The target was a ribosomal protein N-acetylase from Actinomycetes, or possibly one domain of that acetyltransferase. The site ran from a set of strands, across neighbouring loops, to a helix rich in charged residues.

Target sequence: MNCSPLVLPSTAPTFGDVCLRAFDDRDVDMLRDLSTDPYVPTIGTLPGHADREEALAYIARQHERLRTRAGYSFCVADRNTDEALGAAGLNFTAPAAGRVSAGYSVAPRSRGRNVAGEALTALTRFAWTLPELFRVELYIEPWNVASVRTAEFAGYEREGLLRSHQEIGGRRVDMLLYAAIRPDAGASGSGEA

Starting design, an 87-residue minibinder: GAVAYPNIFGNGVTPAGQLQKQLAILFKEFLQSAKAAKVSPEKKEKLKAILKEGEREIMELLVEGKVTLEEAKKLLQENLDEVKKKM

Here is the predicted structure of the unmutated complex.
């Protein structure tokens, strides 16, 4: 079992106008804005209406995720200005089987710019640079049409509805399963006609 | 679209990933307790450092397989409780 810390890539994964970089203390204001969305604390570890110390603790926990191999955490930033826009990352759910899940969020003040779609695309391409990964999964509540559109933009496909899959906000919820599969160099459609 | 997207960070199946939400809850409790006890800024920083060192040690035990997830949760709460006694 690999116990070495995960290391962020030396070149920030990039797509469109966003890049994925390490969190640092300058990202506190973005995290505080993000924490004003009432859904955010129900699906992650950033508390609702976080103060500065809670945002700094969140950043420290993201660094700890790398150290303990729980997953990759990135700040989503504007590639030109370095403005922090949101968060994106991989959860190492079943890495021995080549499977991880993805998550992302965009700060309210940064919405309306396709940040989520670009971030998820960059994140998914980064996942394919890891030779052990073959499948990235997204779990999306059925009401969340914007997340479905984000998944489709990034090339994910729906595989089903998972009834009573998890608890969010104190209740059992169904989740749509979306997945992206590592691009395959082996199969040829021309060989089978 | 300008919409909020679900973010399911911290919901991993690894033991360390499963504790991420617990760590956030415990840190909020630390801050609330320090405020209620009117701890000076200097003392709060010292107590925060002690809290974080204990958390790091417990997480290391969990990652190394020396404690179970449930044992780690109990130890994290005890670590906070000991820090609170010093307030």
């Amino acid at each position: 079992m690999n116990c070495s810390p995960l290391v962020l890539p030396s070149t920030a994964p990039t797509f469109g106008d966003v890049c994925l970089r390490a969190f640092d203390d300058r990202d506190v204001d973005m995290l505080r804005d993000l924490s004003t969305d009432p859904y955010v604390p129900t699906i992650g570890t950033l508390p609702g209406h976080a103060d500065r110390e809670e945002a700094l603790a969140y950043i420290a926990r993201q660094h700890e995720r790398l150290r303990t191999r729980a997953g990759y955490s990135f700040c989503v930033a504007d590639r030109n200005t370095d403005e922090a826009l949101g968060a994106a990352g991989l959860n190492f759910t079943a890495p021995a089987a080549g499977r991880v899940s993805a998550g992302y969020s965009v700060a309210p003040r940064s919405r309306g710019r396709n940040v989520a779609g670009e971030a998820l695309t960059a994140l998914t391409r980064f996942a394919w640079t890891l030779p052990e990964l073959f499948r990235v999964e997204l779990y999306i509540e059925p009401w969340n049409v914007a997340s479905v559109r984000t998944a489709e933009f990034a090339g994910y496909e729906r595989e089903g509805l998972l009834r009573s899959h998890q608890e969010i906000g104190g209740r059992r919820v169904d989740m749509l399963l979306y997945a992206a599969i590592r691009p395959d160099a082996g199969a040829s459609g021309s060989g089978e006609a | 679209g300008a919409v909020a997207y679900p973010n399911i960070f911290g919901n991993g199946v690894t033991p360390a990933g499963q504790l991420q939400k617990q760590l956030a809850i415990l840190f909020k409790e630390f801050l609330q307790s320090a405020k209620a006890a009117k701890v000076s800024p200097e003392k709060k920083e010292k107590l925060k450092a002690i809290l974080k060192e204990g958390e790091r040690e417990i997480m290391e035990l969990l990652v190394e397989g020396k404690v179970t997830l449930e044992e780690a949760k109990k130890l994290l709460q005890e670590n906070l409780d000991e820090v609170k006694k010093k307030m």

All structures and effects on binding described here were computed, not measured. The binder met the target through an N-terminal loop and two helices, and each trial edited the incumbent, the best design up to that point.

Trial 1 changed L to Y at position 23 and K to R at position 44, and the modelled interaction got weaker. L23, in the binder's first helix, had rested against target R61, while K44, in its second, had formed a salt bridge with target E53. The variant could not be placed reliably, so neither edit could be singled out.

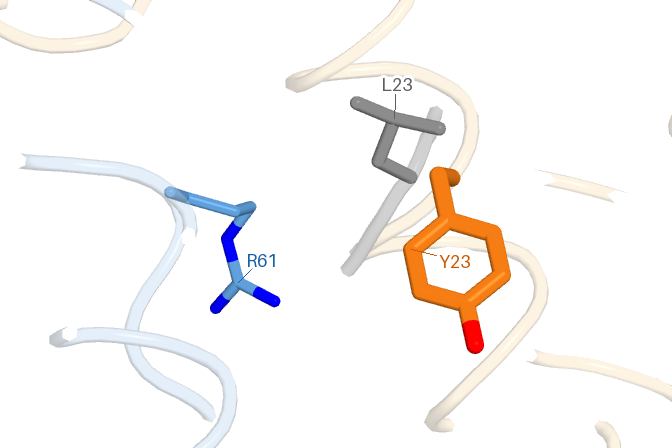
L to Y at position 23 beside target R61, with the old side chain gray, the new one orange and the target's residues blue. The close-ups each come from a single predicted structure, whose polar contacts are dashed; the text counts only contacts that most of the models share.

Trial 2 combined V to E at position 3, T to I at position 14, Q to T at position 20 and R to E at position 56. By the model, it was less likely to bind. Binder V3 and T14 had only grazed the target, Q20 had leaned on target R65, and R56 had sat near the like-charged target R67. Reversing that charge might have eased a repulsion, but without a dependable pose the loss went unexplained.

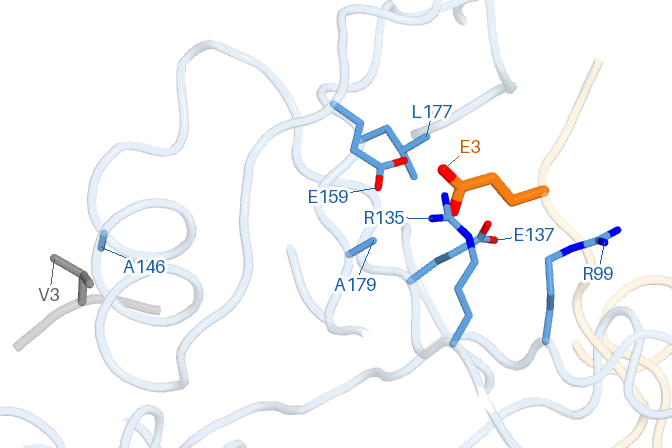
V to E at position 3, laid onto the earlier design's pose, with target residues including R135, E137 and A146.

Trial 3, N to T at position 7 with K to V at position 21, left the modelled interaction about the same. Before and after, binder position 7 merely brushed target I43 and the strands, and position 21 skimmed target T45. The starting design remained the incumbent.

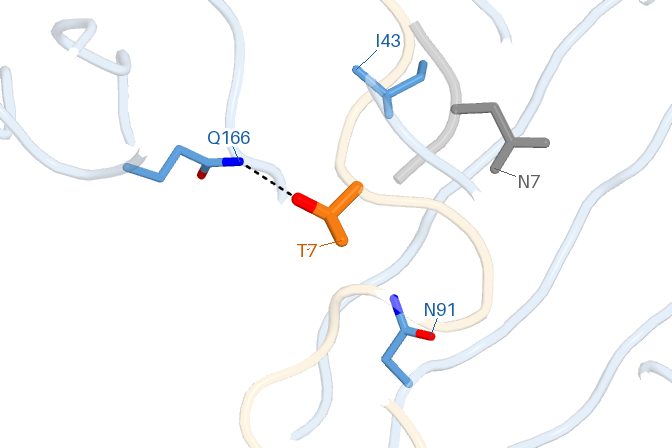
N to T at position 7 near target I43, N91 and Q166, with the old binder laid onto the new pose.

Trial 4 changed Y to L at position 5 and N to L at position 7, with little effect on predicted binding. Binder L5 lay against target Y104 as the tyrosine had, suggesting that the ring was dispensable, and L7 stayed loosely engaged. Binder L23 lost its contact with target R61. Neither edit was kept.

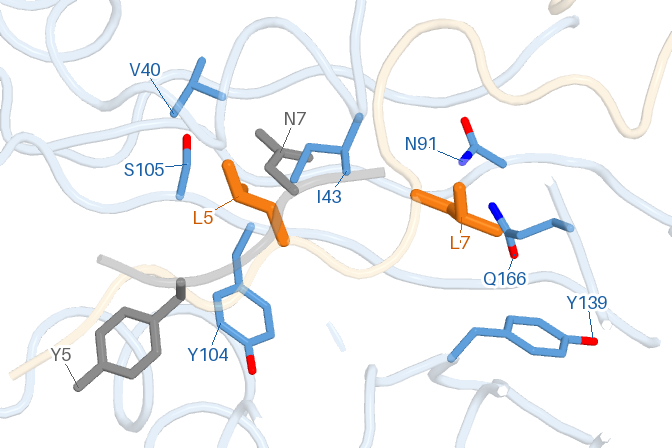
Y to L at position 5 and N to L at position 7 near target I43, N91 and Y104, with the old binder laid onto the new pose.

In trial 5, A to D at position 4 and K to R at position 21 strengthened the modelled interaction, and both were carried forward. Binder A4 had hardly reached the target, whereas D4 nestled against target V106 and R111 and hydrogen-bonded to the backbone from G112 to A116, as a carboxylate can with exposed amides. Binder R21 replaced a glancing contact with a hydrogen bond to the backbone of target G44. Binder P6 also gained contact with target R111, and binder F9 a main-chain bond with target I43. Either edit could have driven the gain.

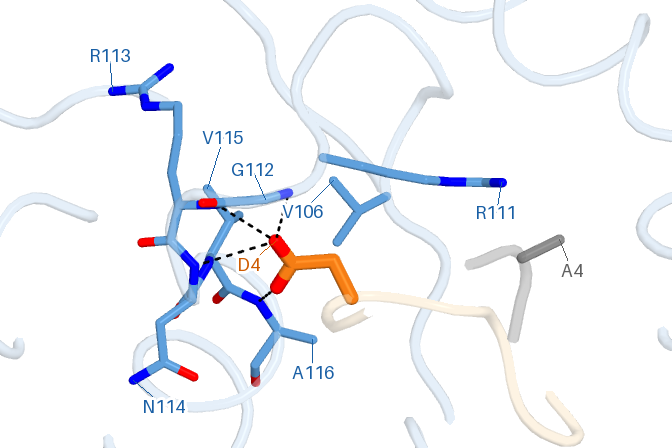
A to D at position 4 beside target V106 and R111 through A116, with the old binder laid onto the new pose.

Trial 6 changed F to D at position 9 and E to D at position 60, giving a new incumbent that was more likely to bind, by the model. Binder F9 had covered target A88, G89 and G103 on the strands. D9 instead hydrogen-bonded to the side chain and backbone of target T45, and through its own backbone to target R65. Binder position 60 kept its salt bridge with target R67, so the new polar contacts seemed the likelier cause, although the edits were not tested apart.

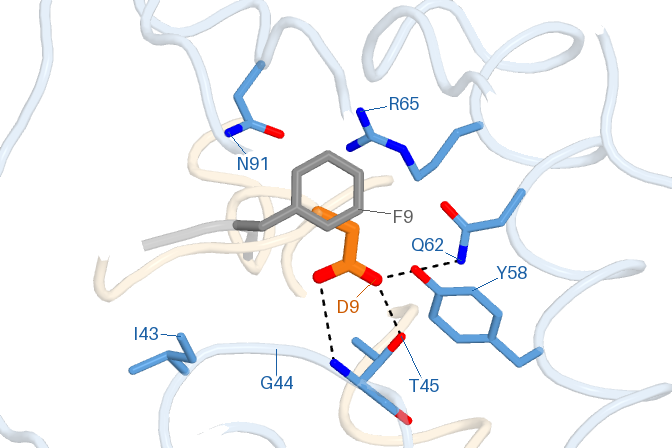
F to D at position 9 among target residues including G44, T45 and R65.

With trial 7, Y to S at position 5 and K to R at position 28, the modelled interaction grew stronger, and both edits were kept. Binder S5 still touched target Y104 and now paired with it backbone to backbone, perhaps because a small side chain let the loop settle closer. Binder R28 preserved the salt bridge with target E54 and added a bond to the backbone of target G48. Binder N7 gained main-chain pairing with target I43, while binder Q20 left target R65.

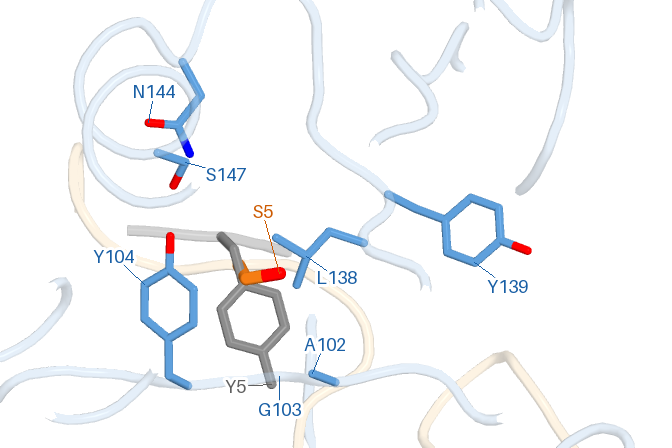
Y to S at position 5, with target residues including Y104, Y139 and S147.

Trial 8, D to P at position 9 and F to P at position 27, made the modelled interaction far weaker. No trustworthy pose emerged, but chemistry suggested a cost for each edit. Proline could not reproduce the side-chain bonds from binder D9 to target T45. At position 27 it removed a ring that had covered target E53, E54 and A57, and probably distorted the binder's first helix.

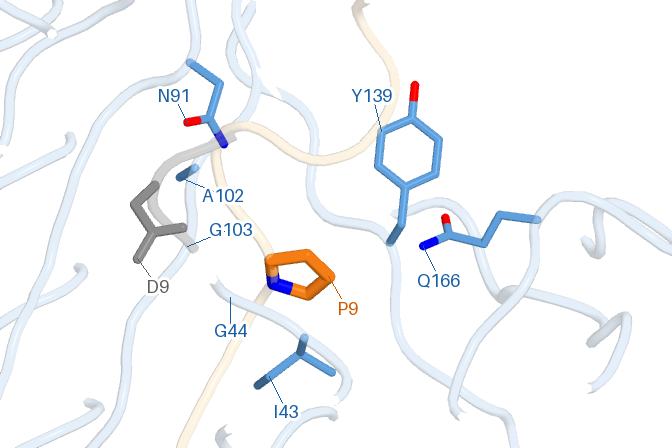
D to P at position 9, laid onto the earlier design's pose, near target I43, G44 and N91.

Trial 9 changed D to Y at position 9 and R to W at position 21, and the model rated it much less likely to bind. Binder Y9 gave up the bonds to target T45 and R65 and moved against target N91. Binder W21 lay across target I43 to T45 without arginine's bonds to the backbone of target P41 and G44. The pose shifted too, suggesting that aromatic bulk was a poor substitute for hydrogen bonds along this target loop.

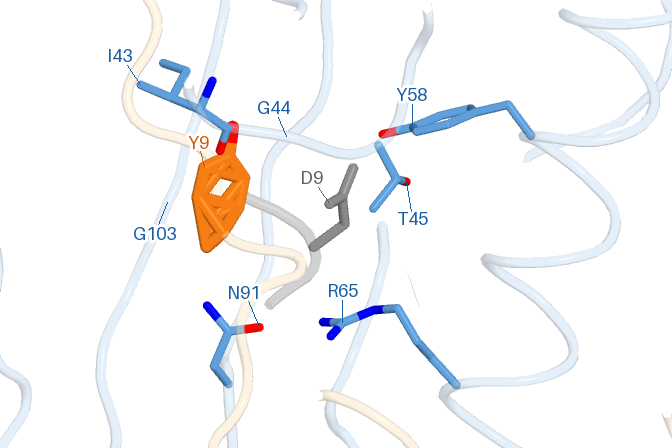
D to Y at position 9 among target residues including T45, R65 and N91.

Trial 10 made a single edit, L to Q at position 23, which strengthened the modelled interaction and was kept. Glutamine made less contact with target R61 than leucine had, but binder Q20, a helical turn away, gained a hydrogen bond to that arginine's backbone. The benefit may therefore have been indirect, with a flexible polar residue letting its neighbour seat better.

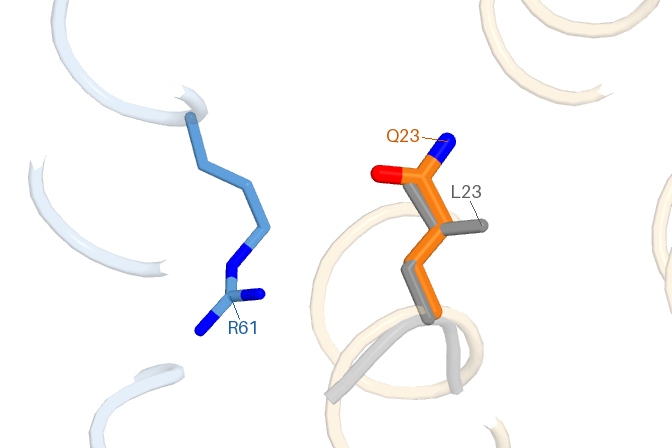
L to Q at position 23 beside target R61.

After trial 11, V to A at position 3, the design was about as likely to bind, by the model. This binder loop residue exchanged contact with target R111 for contact with target A146, apparently an even trade, and the incumbent kept its valine.

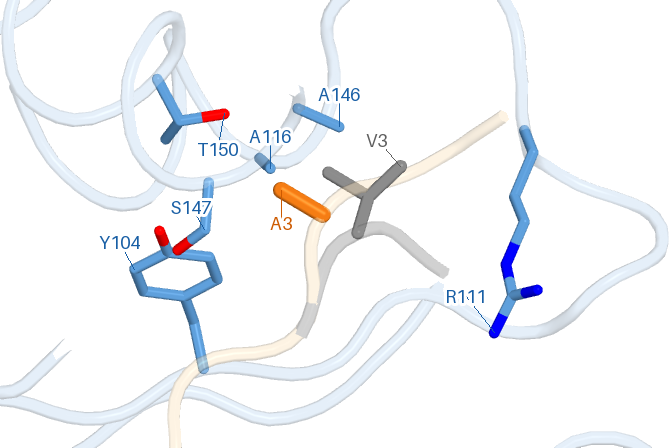
V to A at position 3, with target residues including R111 and A146.

Trial 12 changed D to A at position 4, N to A at position 11, A to V at position 16 and R to K at position 21. The modelled interaction got stronger, and all four were carried forward. By then binder D4 was held only through its backbone, to target S147, so its carboxylate was probably expendable. A4 kept that bond and added contacts with target S105 and N144. Binder A11 stayed against target G44, V16 made firmer contact with target A70, and K21 retained arginine's hydrogen bonds while resting on target T45. Binder A2 and V3 also gained backbone bonds, to target N144 and V106 respectively. No one edit could be credited.

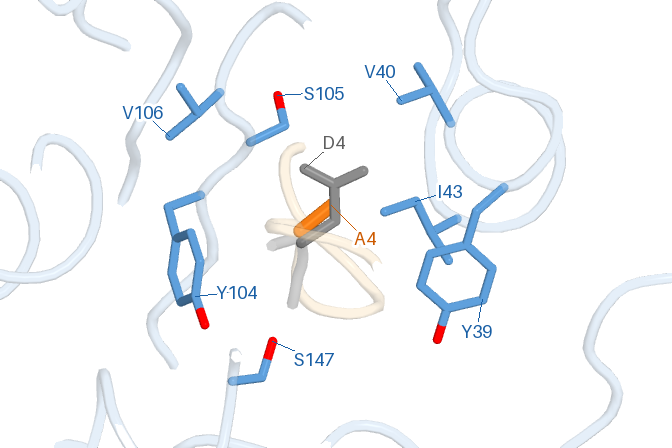
D to A at position 4 near target Y104, S105, V106 and S147.

Trial 13, I to F at position 8, made no real difference to the modelled interaction and was not kept. The ring held isoleucine's contacts with the target strands and reached target V40, I43 and G44, but the main-chain bond with I43 disappeared, possibly offsetting the extra packing.

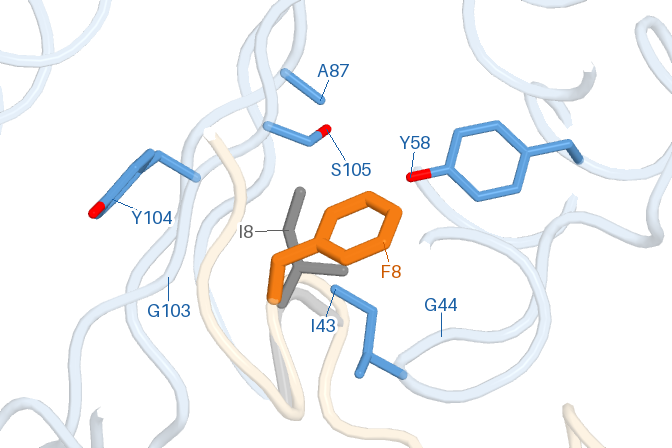
I to F at position 8 among target residues including I43, A87 and Y104.

In trial 14, Q to W at position 23 and M to R at position 59 weakened the modelled interaction sharply. Binder W23, like the glutamine, only skimmed target R61. Binder R59 turned methionine's contact with target E64 into a salt bridge, but brought positive charge close to target R67. Binder Q20 lost its bonds to target R61 and E64, and binder V16 left target A70. Bulk, repulsion or both may have outweighed hydrogen bonds gained elsewhere.

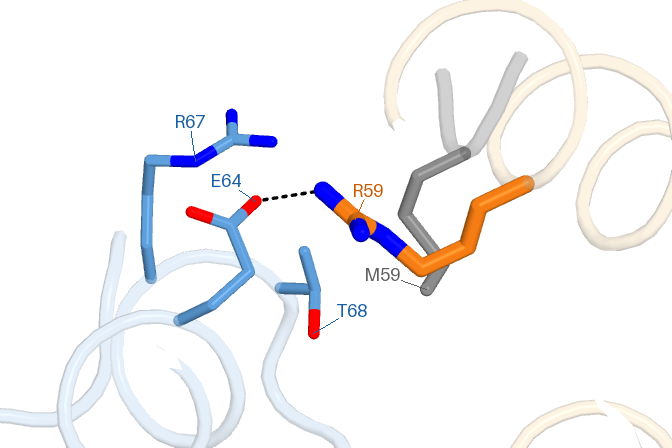
M to R at position 59 beside target E64, R67 and T68.

Trial 15 changed I to M at position 8, and predicted binding held about level. Methionine preserved the main-chain bond with target I43 and covered a similar patch around target A87, G103 and Y104, consistent with a pocket that accepted several hydrophobic shapes. The incumbent stood.

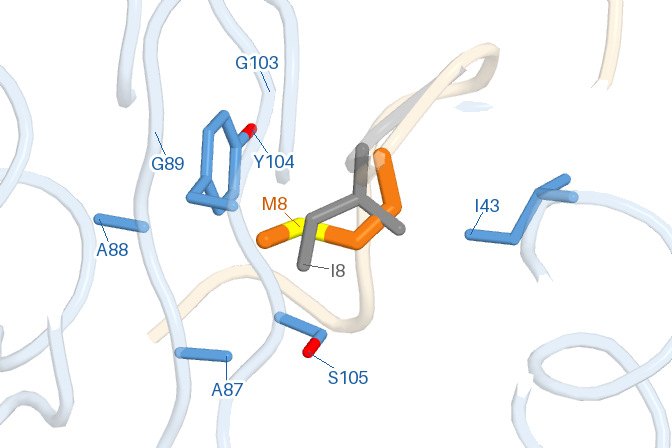
I to M at position 8 among target residues including I43, A87, A88 and Y104.

The best design overall came from trial 12 and was far more likely to bind than the start, by the model. It carried S5, D9, A11, V16, Q23, R28 and D60, with positions 4 and 21 back at their starting residues.

Its sequence: GAVASPNIDGAGVTPVGQLQKQQAILFREFLQSAKAAKVSPEKKEKLKAILKEGEREIMDLLVEGKVTLEEAKKLLQENLDEVKKKM

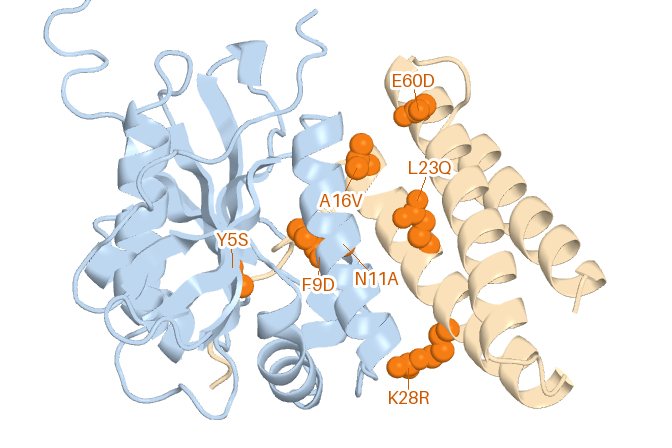
The whole final complex, with the target pale blue, the binder pale orange and side chains that differ from the start as orange spheres.

For this target, the predictions favored a binder loop whose backbone paired with target V106, Y104 and I43, with small residues at binder positions 4 and 5, a hydrophobic one at 8, and aspartate at 9 bonding to target T45. In the binder's first helix, they favored valine at 16, glutamines at 20 and 23, lysine or arginine at 21, and F27 and R28 against the target's acidic E53 and E54 patch. The best design's second helix matched charges, setting K44 and K48 against target E53 and D60 against target R67, with M59 uncharged. The clearest things to avoid, though each was tested alongside another edit, were proline at binder position 9 or 27, aromatic bulk at 9, 21 or 23, and added positive charge near target R67.